The starting design was an antibody Fv modelled against a helical face of the sigma 54 modulation protein / S30EA ribosomal protein from Flavobacteriales. The structures here, and every effect on binding, are computational predictions rather than measurements.

Target: MEILINTDHNVESSEEMIAYYKSEIQDDFERFNEHLTRIEVKISDENGEKFSERDKKCVMEARLKGMQPFVVTSHEDTVKKAVKDASNKLKKSLDSTMGRLSDH

Starting Fv: VH: EVQLLESGGGLVQPGGSLRLSCAASGFNFKYQVLSWVRQAPGKGLEWVSAISNEGDFTYYADSVKGRFTISRDNSKNTLYLQMNSLRAEDTAVYYCAKMGFSSGYWGQGTLVTVSS VL: DIQMTQSPSSLSASVGDRVTITCRASQSEDPEVNWYQQKPGKAPKLLIYATSDLSSGVPSRFSGSGSGTDFTLTISSLQPEDFATYYCQQEDLFGRWTFGQGTKVEIK

Folding the sequences together gives this model.
């Protein structure tokens, strides 16, 4: 599967950061590899007020072979937490739809 | 099952060199950032070096910068640490380790002793 | 350079005691801290990741909390197998880790 990561103007982005998240997402979704064509990740910092919590947003879309894509959204305190939470939500949706992948 | 197995430790004189290896299995090695961590006898944990999944980014603690070189061979699922200009203070058990989003794995370590 | 200051350096406690270990980061950056348990002659074992999430197989008497620069590991009711050295660790995305000095938990 292909992994595309984009950030908005409010999120610090570097080659190292993109490589890190790409690798972690590839590993995290490896068990779904035969069903997925790509994962798109959009990371943004919603310009929250100083007292706002969970102002990092991650939108993650999984494109499946022959099926409608799944889209999830996460809001967290840090980019890492937002990406991890979006990944977990997306895996839950994939498991629920496929009914065949269980770690139990 | 995730396994990390360090090798290449031993006794070496100050100024000498050793190359450590970490053989990995049970996970997709090529997708993981990997680190070396050391522990001197009776002391705490000290991060030494890290390498990105494709090896294009490397990082070193100030105490080893210029003397140690981290590398990886993704075709062999093996992490390396080349240690040059060794000093007595480099005496430690050396661990290879990985961290993913939700779990970390450590090898059992290999002992490096730098002594006259 | 981020430094992790862990306290206390050692403590004595009895089975059943509530134990609290603290860790302070010199900078407030990506505020996630991991906690490890290490017994003599063994590799460190991950207890807590992402400040508060239990690693697989870790008993629920272990909990982590914190934000900003101040982080805490709590053992709600100390068991005989919990006598060990504990380390906090700040992780960055690039595998550059900083460890606290460790806290030795000893039997009273």
């Amino acid at each position: 599967m292909e992994i595309l990561i984009n950030t908005d103007h409010n999120v610090e982005s570097s080659e190292e950061m993109i490589a890190y998240y790409k690798s972690e997402i590839q590993d995290d979704f490896e068990r779904f590899n035969e069903h997925l064509t790509r994962i798109e990740v959009k990371i943004s910092d919603e310009n929250g007020e100083k007292f706002s919590e969970r102002d990092k947003k991650c939108v993650m879309e999984a494109r499946l072979k022959g099926m409608q894509p799944f889209v999830v959204t996460s809001h967290e305190d840090t980019v890492k937490k937002a990406v991890k939470d979006a990944s977990n939500k997306l895996k839950k949706s994939l498991d629920s739809t496929m009914g065949r992948l269980s770690d139990h | 099952e995730v396994q990390l197995l360090e090798s290449g430790g031993g006794l070496v004189q100050p100024g000498g060199s050793l190359r450590l290896s970490c053989a990995a299995s049970g996970f997709n090695f090529k997708y993981q950032v990997l680190s070396w961590v050391r522990q001197a006898p009776g002391k705490g944990l000290e991060w030494v070096s890290a390498i990105s999944n494709e090896g294009d980014f490397t990082y070193y603690a100030d105490s080893v910068k210029g003397r140690f070189t981290i590398s990886r061979d993704n075709s062999k699922n093996t992490l390396y640490l080349q240690m040059n200009s060794l000093r007595a203070e480099d005496t430690a058990v050396y661990y290879c380790a990985k961290m993913g989003f939700s779990s970390g794995y450590w090898g059992q370590g290999t002992l490096v002793t730098v002594s006259s | 350079d981020i430094q992790m200051t862990q306290s206390p350096s050692s403590l004595s406690a009895s089975v059943g005691d509530r134990v609290t270990i603290t860790c302070r980061a010199s900078q407030s950056e990506d505020p996630e801290v991991n906690w490890y348990q290490q017994k003599p002659g063994k590799a460190p074992k991950l207890l807590i990741y992402a400040t508060s999430d239990l690693s697989s197989g870790v008993p629920s008497r272990f909990s982590g909390s914190g934000s900003g620069t101040d982080f805490t590991l709590t053992i709600s009711s100390l068991q005989p197998e919990d006598f060990a050295t504990y380390y906090c660790q700040q992780e960055d995305l690039f595998g550059r880790w900083t460890f606290g000095q460790g806290t030795k938990v000893e039997i009273k």

Numbering runs sequentially along each chain, with H: and L: marking the heavy and light chains and target residues left unprefixed. The heavy-chain loops lay along an acidic helix, from H:Phe57 at Glu15 and Glu16 to H:Asn28 at Glu30. H:Phe101 reached across to Lys84 on a second, lysine-rich helix, where light-chain carboxylates formed salt bridges with Lys80 and Lys84.

The first design, H:Val33Ile/L:Glu32Asp/L:Leu93Glu, was predicted to boost binding and became the reference. The valine had only grazed Tyr20, whereas the larger isoleucine rested against Tyr20 and Ser23. L:Asp32 moved its salt bridge from Lys80 to Lys84, and position L:93 traded Tyr20, Tyr21 and Lys80 for Met17. The whole pose shifted, with H:Lys98 now pairing with Asp27, so no single substitution could take the credit.

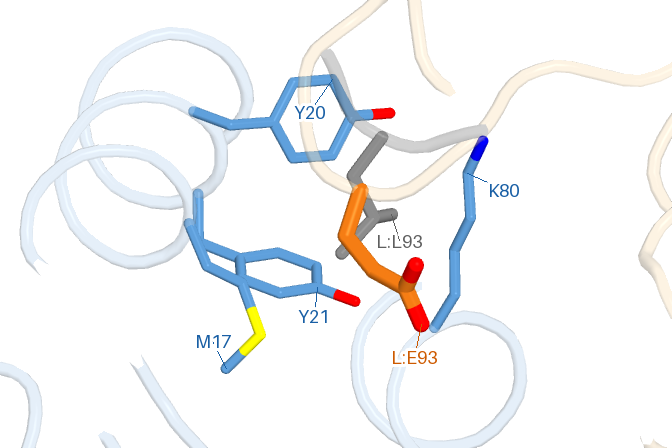
L:Leu93Glu near Met17, Tyr20, Tyr21 and Lys80, with the old side chain gray, the new one orange and target residues blue. Only one of the repeated predictions is pictured each time, with dashes for its possible hydrogen bonds; the text counts only contacts that most of the models share.

Next came H:Phe57Ile/L:Phe94Leu, which was predicted to diminish binding. The leucine kept the ring's contacts with Glu16 and Met17, but the isoleucine held Glu16 without reaching Ala19, and nearby H:Tyr59 lost a hydrogen bond to Glu16. The contacts pointed toward H:57, although the two changes were not separated.

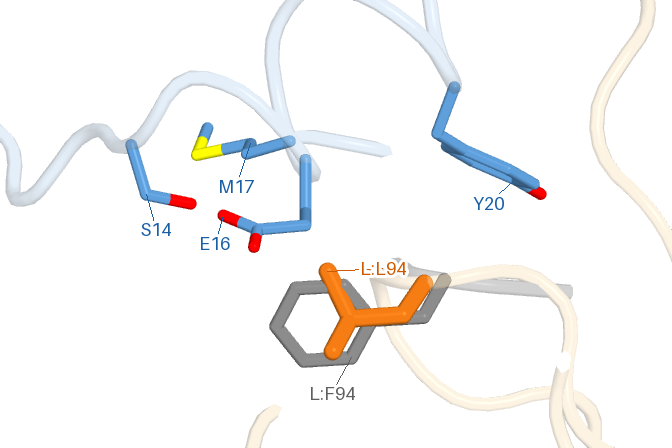
L:Phe94Leu beside Ser14, Glu16, Met17 and Tyr20.

H:Tyr31Phe/H:Ile33Asn also diminished predicted binding. The phenylalanine still lay against Gln26 and Glu30, but its backbone no longer bonded to Ser23. Asparagine replaced the isoleucine's packing against Tyr20 and Ser23 with hydrogen bonds to Ser23 and Glu24. Polar groups must shed water to form such bonds, so these may have been poor compensation for the lost nonpolar contact.

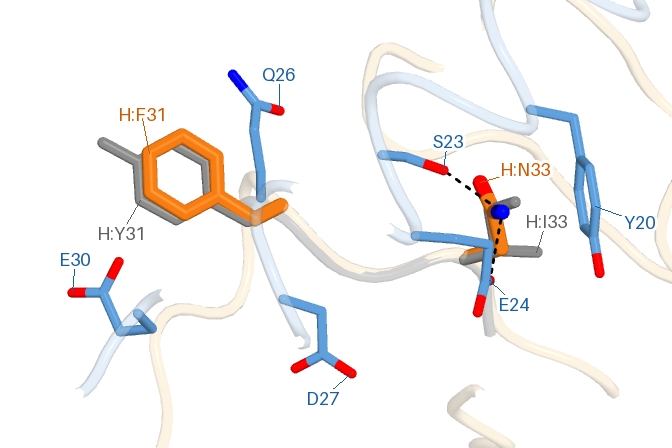
H:Tyr31Phe/H:Ile33Asn with Tyr20, Ser23, Glu24, Gln26, Asp27 and Glu30.

H:Phe57Tyr left predicted binding essentially unchanged, and the reference was kept. The ring touched Glu15 and Glu16 instead of Glu16 and Ala19. The site apparently tolerated a hydroxyl without gaining from it.

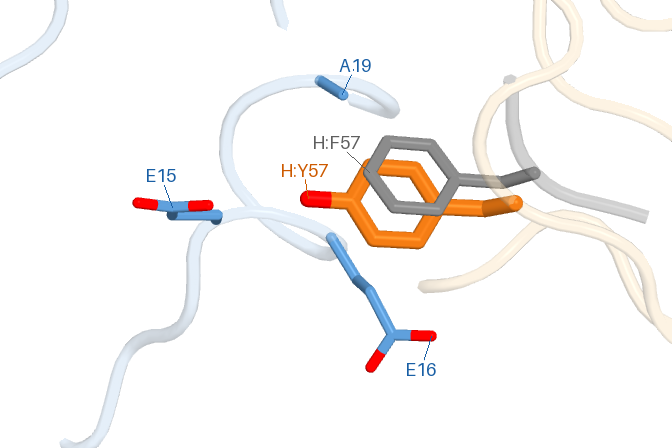
H:Phe57Tyr next to Glu15, Glu16 and Ala19.

The design with H:Asn28Thr was predicted to boost binding and took over as the reference. Asparagine had leaned on Glu30 and hydrogen-bonded to it, while threonine bonded to it through both side chain and backbone. A short hydroxyl side chain beside a backbone amide is a good arrangement for holding a carboxylate, which may explain the gain. The backbone of H:Ile33 also picked up a bond to Ser23.

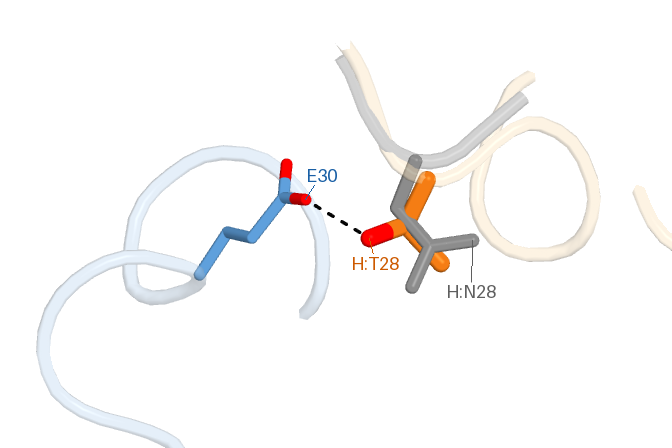
H:Asn28Thr beside Glu30.

With H:Tyr59Ile, predicted binding was greatly diminished. The tyrosine had lain against Glu16, and without it the complex could not be modelled reliably. There were thus no new contacts to read, but a branched aliphatic side chain seemed a poor stand-in for the ring.

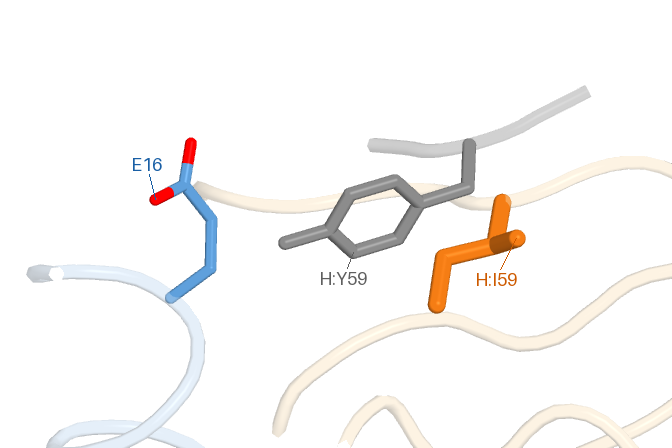
H:Tyr59Ile near Glu16.

H:Tyr31Arg/H:Gly100Thr was likewise predicted to diminish binding sharply. In the reference, H:Tyr31 touched Gln26 and bonded to Ser23 through its backbone, while H:Gly100 just brushed Glu24 and Asp27. The new design had no dependable placement. Losing the ring could have been responsible, as could crowding or straining the loop where the glycine had been.

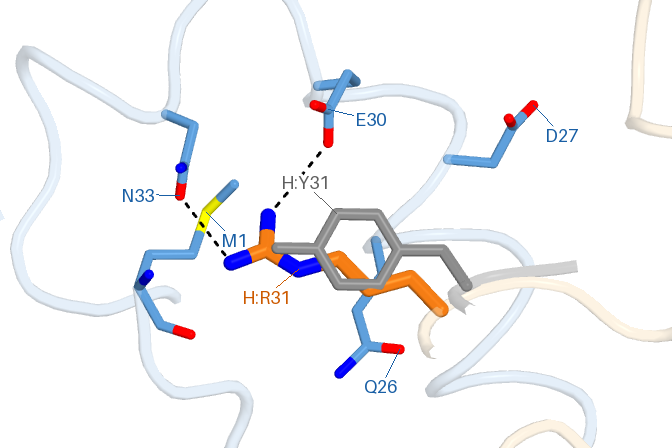
H:Tyr31Arg with Met1, Gln26, Asp27, Glu30 and Asn33.

For H:Tyr59Arg, the prediction was a large drop in binding. Arginine did turn the contact with Glu16 into a salt bridge, and hydrogen bonds appeared elsewhere, but L:Glu91 lost its bridge to Lys80, H:Tyr31 its bond to Ser23, and L:Glu93 its contact with Met17. Taken with the isoleucine result, this suggested that the tyrosine helped seat the Fv in a way that matching the charge could not.

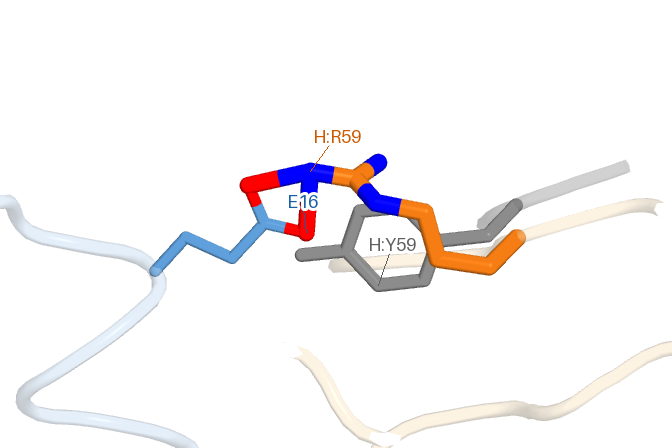
H:Tyr59Arg facing Glu16.

H:Phe57His was predicted to diminish binding. In the current reference the phenylalanine spanned Glu15, Glu16 and Ala19, but the smaller, more polar histidine touched only Glu16, as isoleucine had. Since tyrosine was tolerated, the position appeared to need the breadth of a six-membered ring.

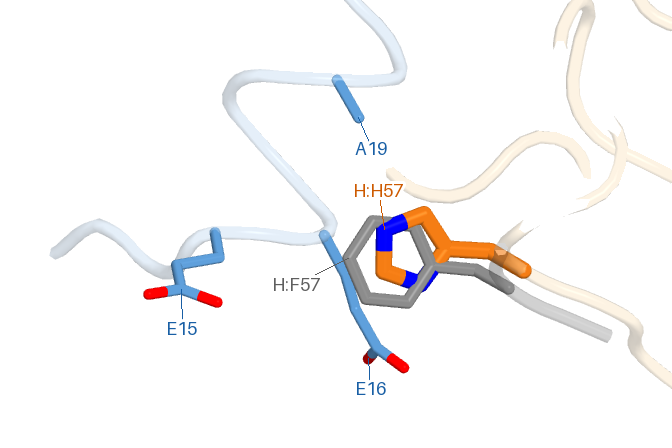
H:Phe57His with Glu15, Glu16 and Ala19.

The combination H:Tyr31Ala/H:Gly100Ser/L:Glu29Ile greatly diminished predicted binding. No trustworthy arrangement of the complex emerged. L:Glu29 had made no persistent target contact, and this design shared with H:Tyr31Arg/H:Gly100Thr the removal of both the ring on Gln26 and the glycine near Glu24 and Asp27.

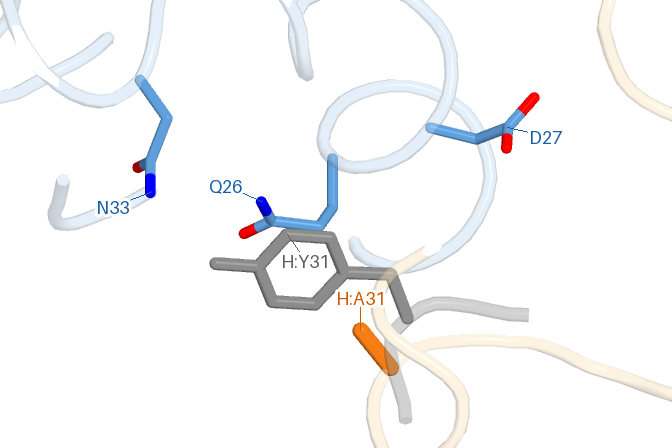
H:Tyr31Ala near Gln26, Asp27 and Asn33.

Predicted binding fell with H:Gln32Lys/H:Phe101Leu. The lysine replaced a hydrogen bond to Asp27 with salt bridges to Glu24 and Asp27. Leucine kept Asp28 and Lys84 but gave up the ring's contacts with Glu24 and Val83. Poorer filling between the helices may have outweighed the new charge pairs, or the lysine may itself have been unwelcome with H:Lys98 already on Asp27.

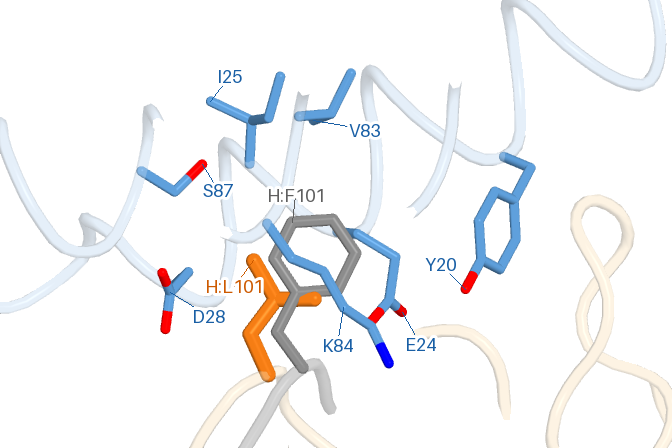
H:Phe101Leu among Tyr20, Glu24, Ile25, Asp28, Val83, Lys84 and Ser87.

On its own, H:Tyr31Ala was predicted to diminish binding. Alanine still touched Gln26, but the backbone bond to Ser23 disappeared, and H:Gln32 switched its hydrogen bond from Asp27 to the Ser23 backbone. The tyrosine therefore seemed to help position the loop. The loss was milder than in the triple substitution, implicating H:Gly100Ser or L:Glu29Ile there as well. The glycine was the likelier suspect, since both designs that replaced it had defied reliable modelling.

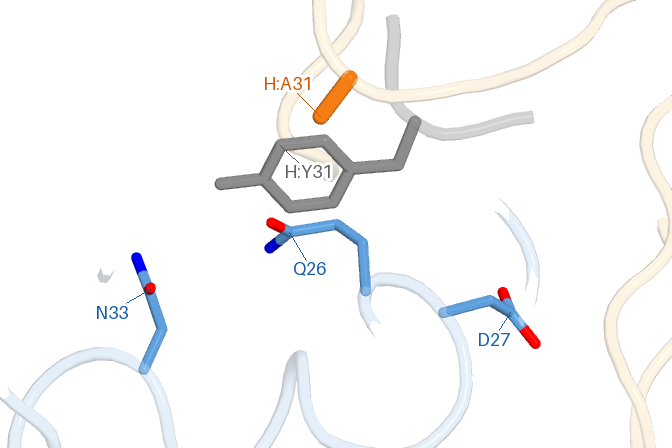
H:Tyr31Ala alone, with Gln26, Asp27 and Asn33.

L:Glu29Met/L:Glu91Asn was predicted to diminish binding substantially. Neither residue at L:29 engaged the target consistently. L:Glu91, however, had lain against Tyr20, hydrogen-bonded to it and formed a salt bridge with Lys80, whereas asparagine kept only a backbone bond to Lys80. Removing the charge ended an unfavorable approach to Glu24, but the lost interactions probably mattered more.

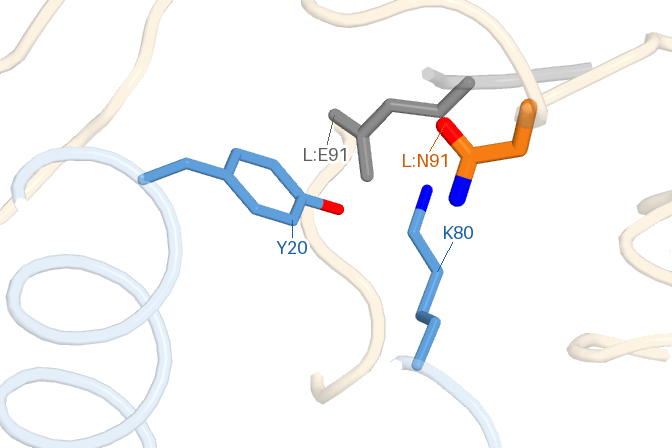
L:Glu91Asn with Tyr20 and Lys80.

A steep fall in predicted binding also followed H:Met99Leu/L:Glu91Thr/L:Phe94Tyr. Position H:99 still only skimmed Glu24, and L:94 still met Glu16 and Met17. Threonine at L:91, like asparagine, retained just the backbone bond to Lys80. Neither design isolated that position, but together they suggested that it needed glutamate's reach and charge.

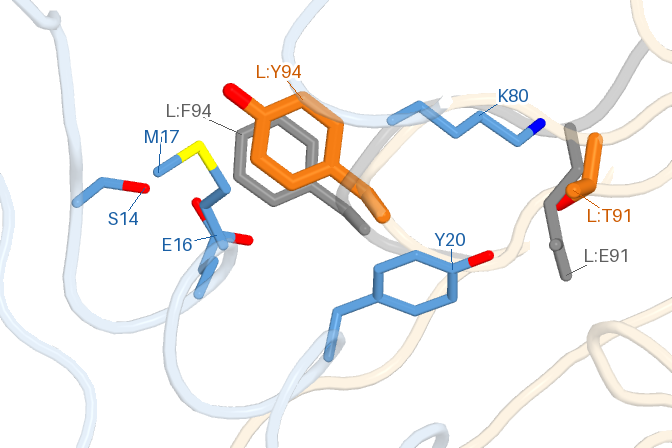
L:Phe94Tyr and L:Glu91Thr with Ser14, Glu16, Met17, Tyr20 and Lys80.

H:Gln32Asn/L:Phe94Leu was predicted to boost binding and became the reference. Asparagine kept the glutamine's hydrogen bond and packing with Asp27, and leucine stayed on Glu16 and Met17. The visible gain lay next door, where L:Glu93 now rested against Tyr21 and hydrogen-bonded to it. Smaller side chains may have let the loops settle, but the contacts did not reveal which substitution helped. The same leucine had accompanied a loss when paired with H:Phe57Ile, which added to the suspicion on that isoleucine.

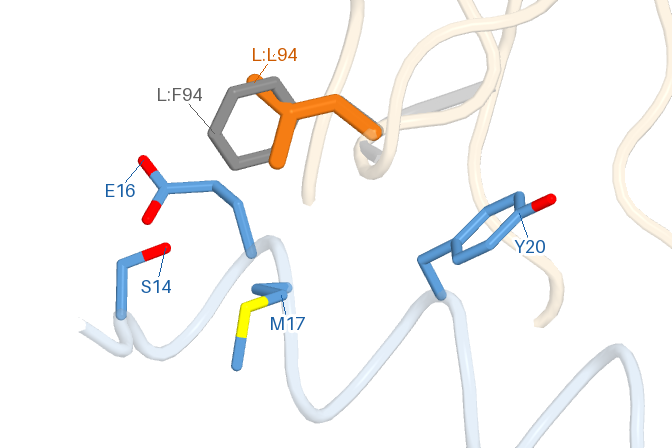
L:Phe94Leu with Ser14, Glu16, Met17 and Tyr20.

That last design was the best overall, with a confidently modelled interface and far stronger predicted binding than the start. It carried H:Asn28Thr/H:Gln32Asn/H:Val33Ile and L:Glu32Asp/L:Leu93Glu/L:Phe94Leu.

Final Fv: VH: EVQLLESGGGLVQPGGSLRLSCAASGFTFKYNILSWVRQAPGKGLEWVSAISNEGDFTYYADSVKGRFTISRDNSKNTLYLQMNSLRAEDTAVYYCAKMGFSSGYWGQGTLVTVSS VL: DIQMTQSPSSLSASVGDRVTITCRASQSEDPDVNWYQQKPGKAPKLLIYATSDLSSGVPSRFSGSGSGTDFTLTISSLQPEDFATYYCQQEDELGRWTFGQGTKVEIK

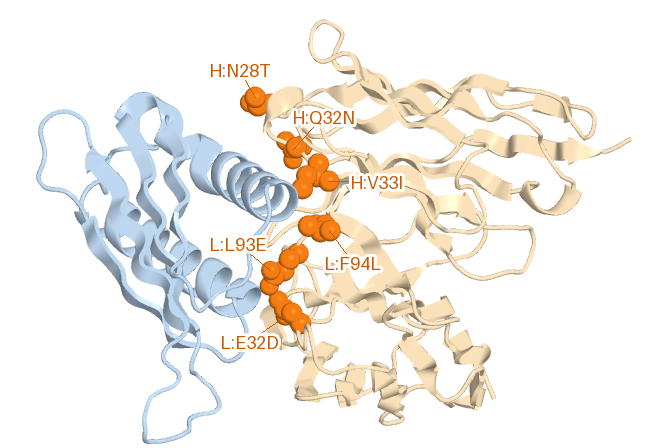
The whole final complex, with the target pale blue, the binder pale orange and the side chains that differ from the start as orange spheres.

For this target, the predictions favor broad rings along the acidic helix: tyrosine at H:31 by Gln26, tyrosine at H:59 by Glu16, and phenylalanine or tyrosine at H:57. They also favor threonine at H:28 to hold Glu30. Evidence from combined substitutions supports phenylalanine at H:101 between the helices, isoleucine at H:33 against Tyr20 and Ser23, and a neutral amide at H:32 on Asp27, which H:Lys98 also engages. In the light chain, the preferred arrangement has glutamate at L:91 linking Tyr20 and Lys80, aspartate at L:32 on Lys84, glutamate at L:93 by Tyr21, and leucine at L:94 against Met17.

The predictions argue against shrinking the heavy-chain rings, replacing L:Glu91 with a short neutral residue and, more tentatively, giving H:Gly100 a side chain. Nor do they favor adding positive charge simply because the helix is acidic: every design that introduced arginine or lysine also gave up an aromatic ring, and each was predicted to bind less well, even where new salt bridges formed.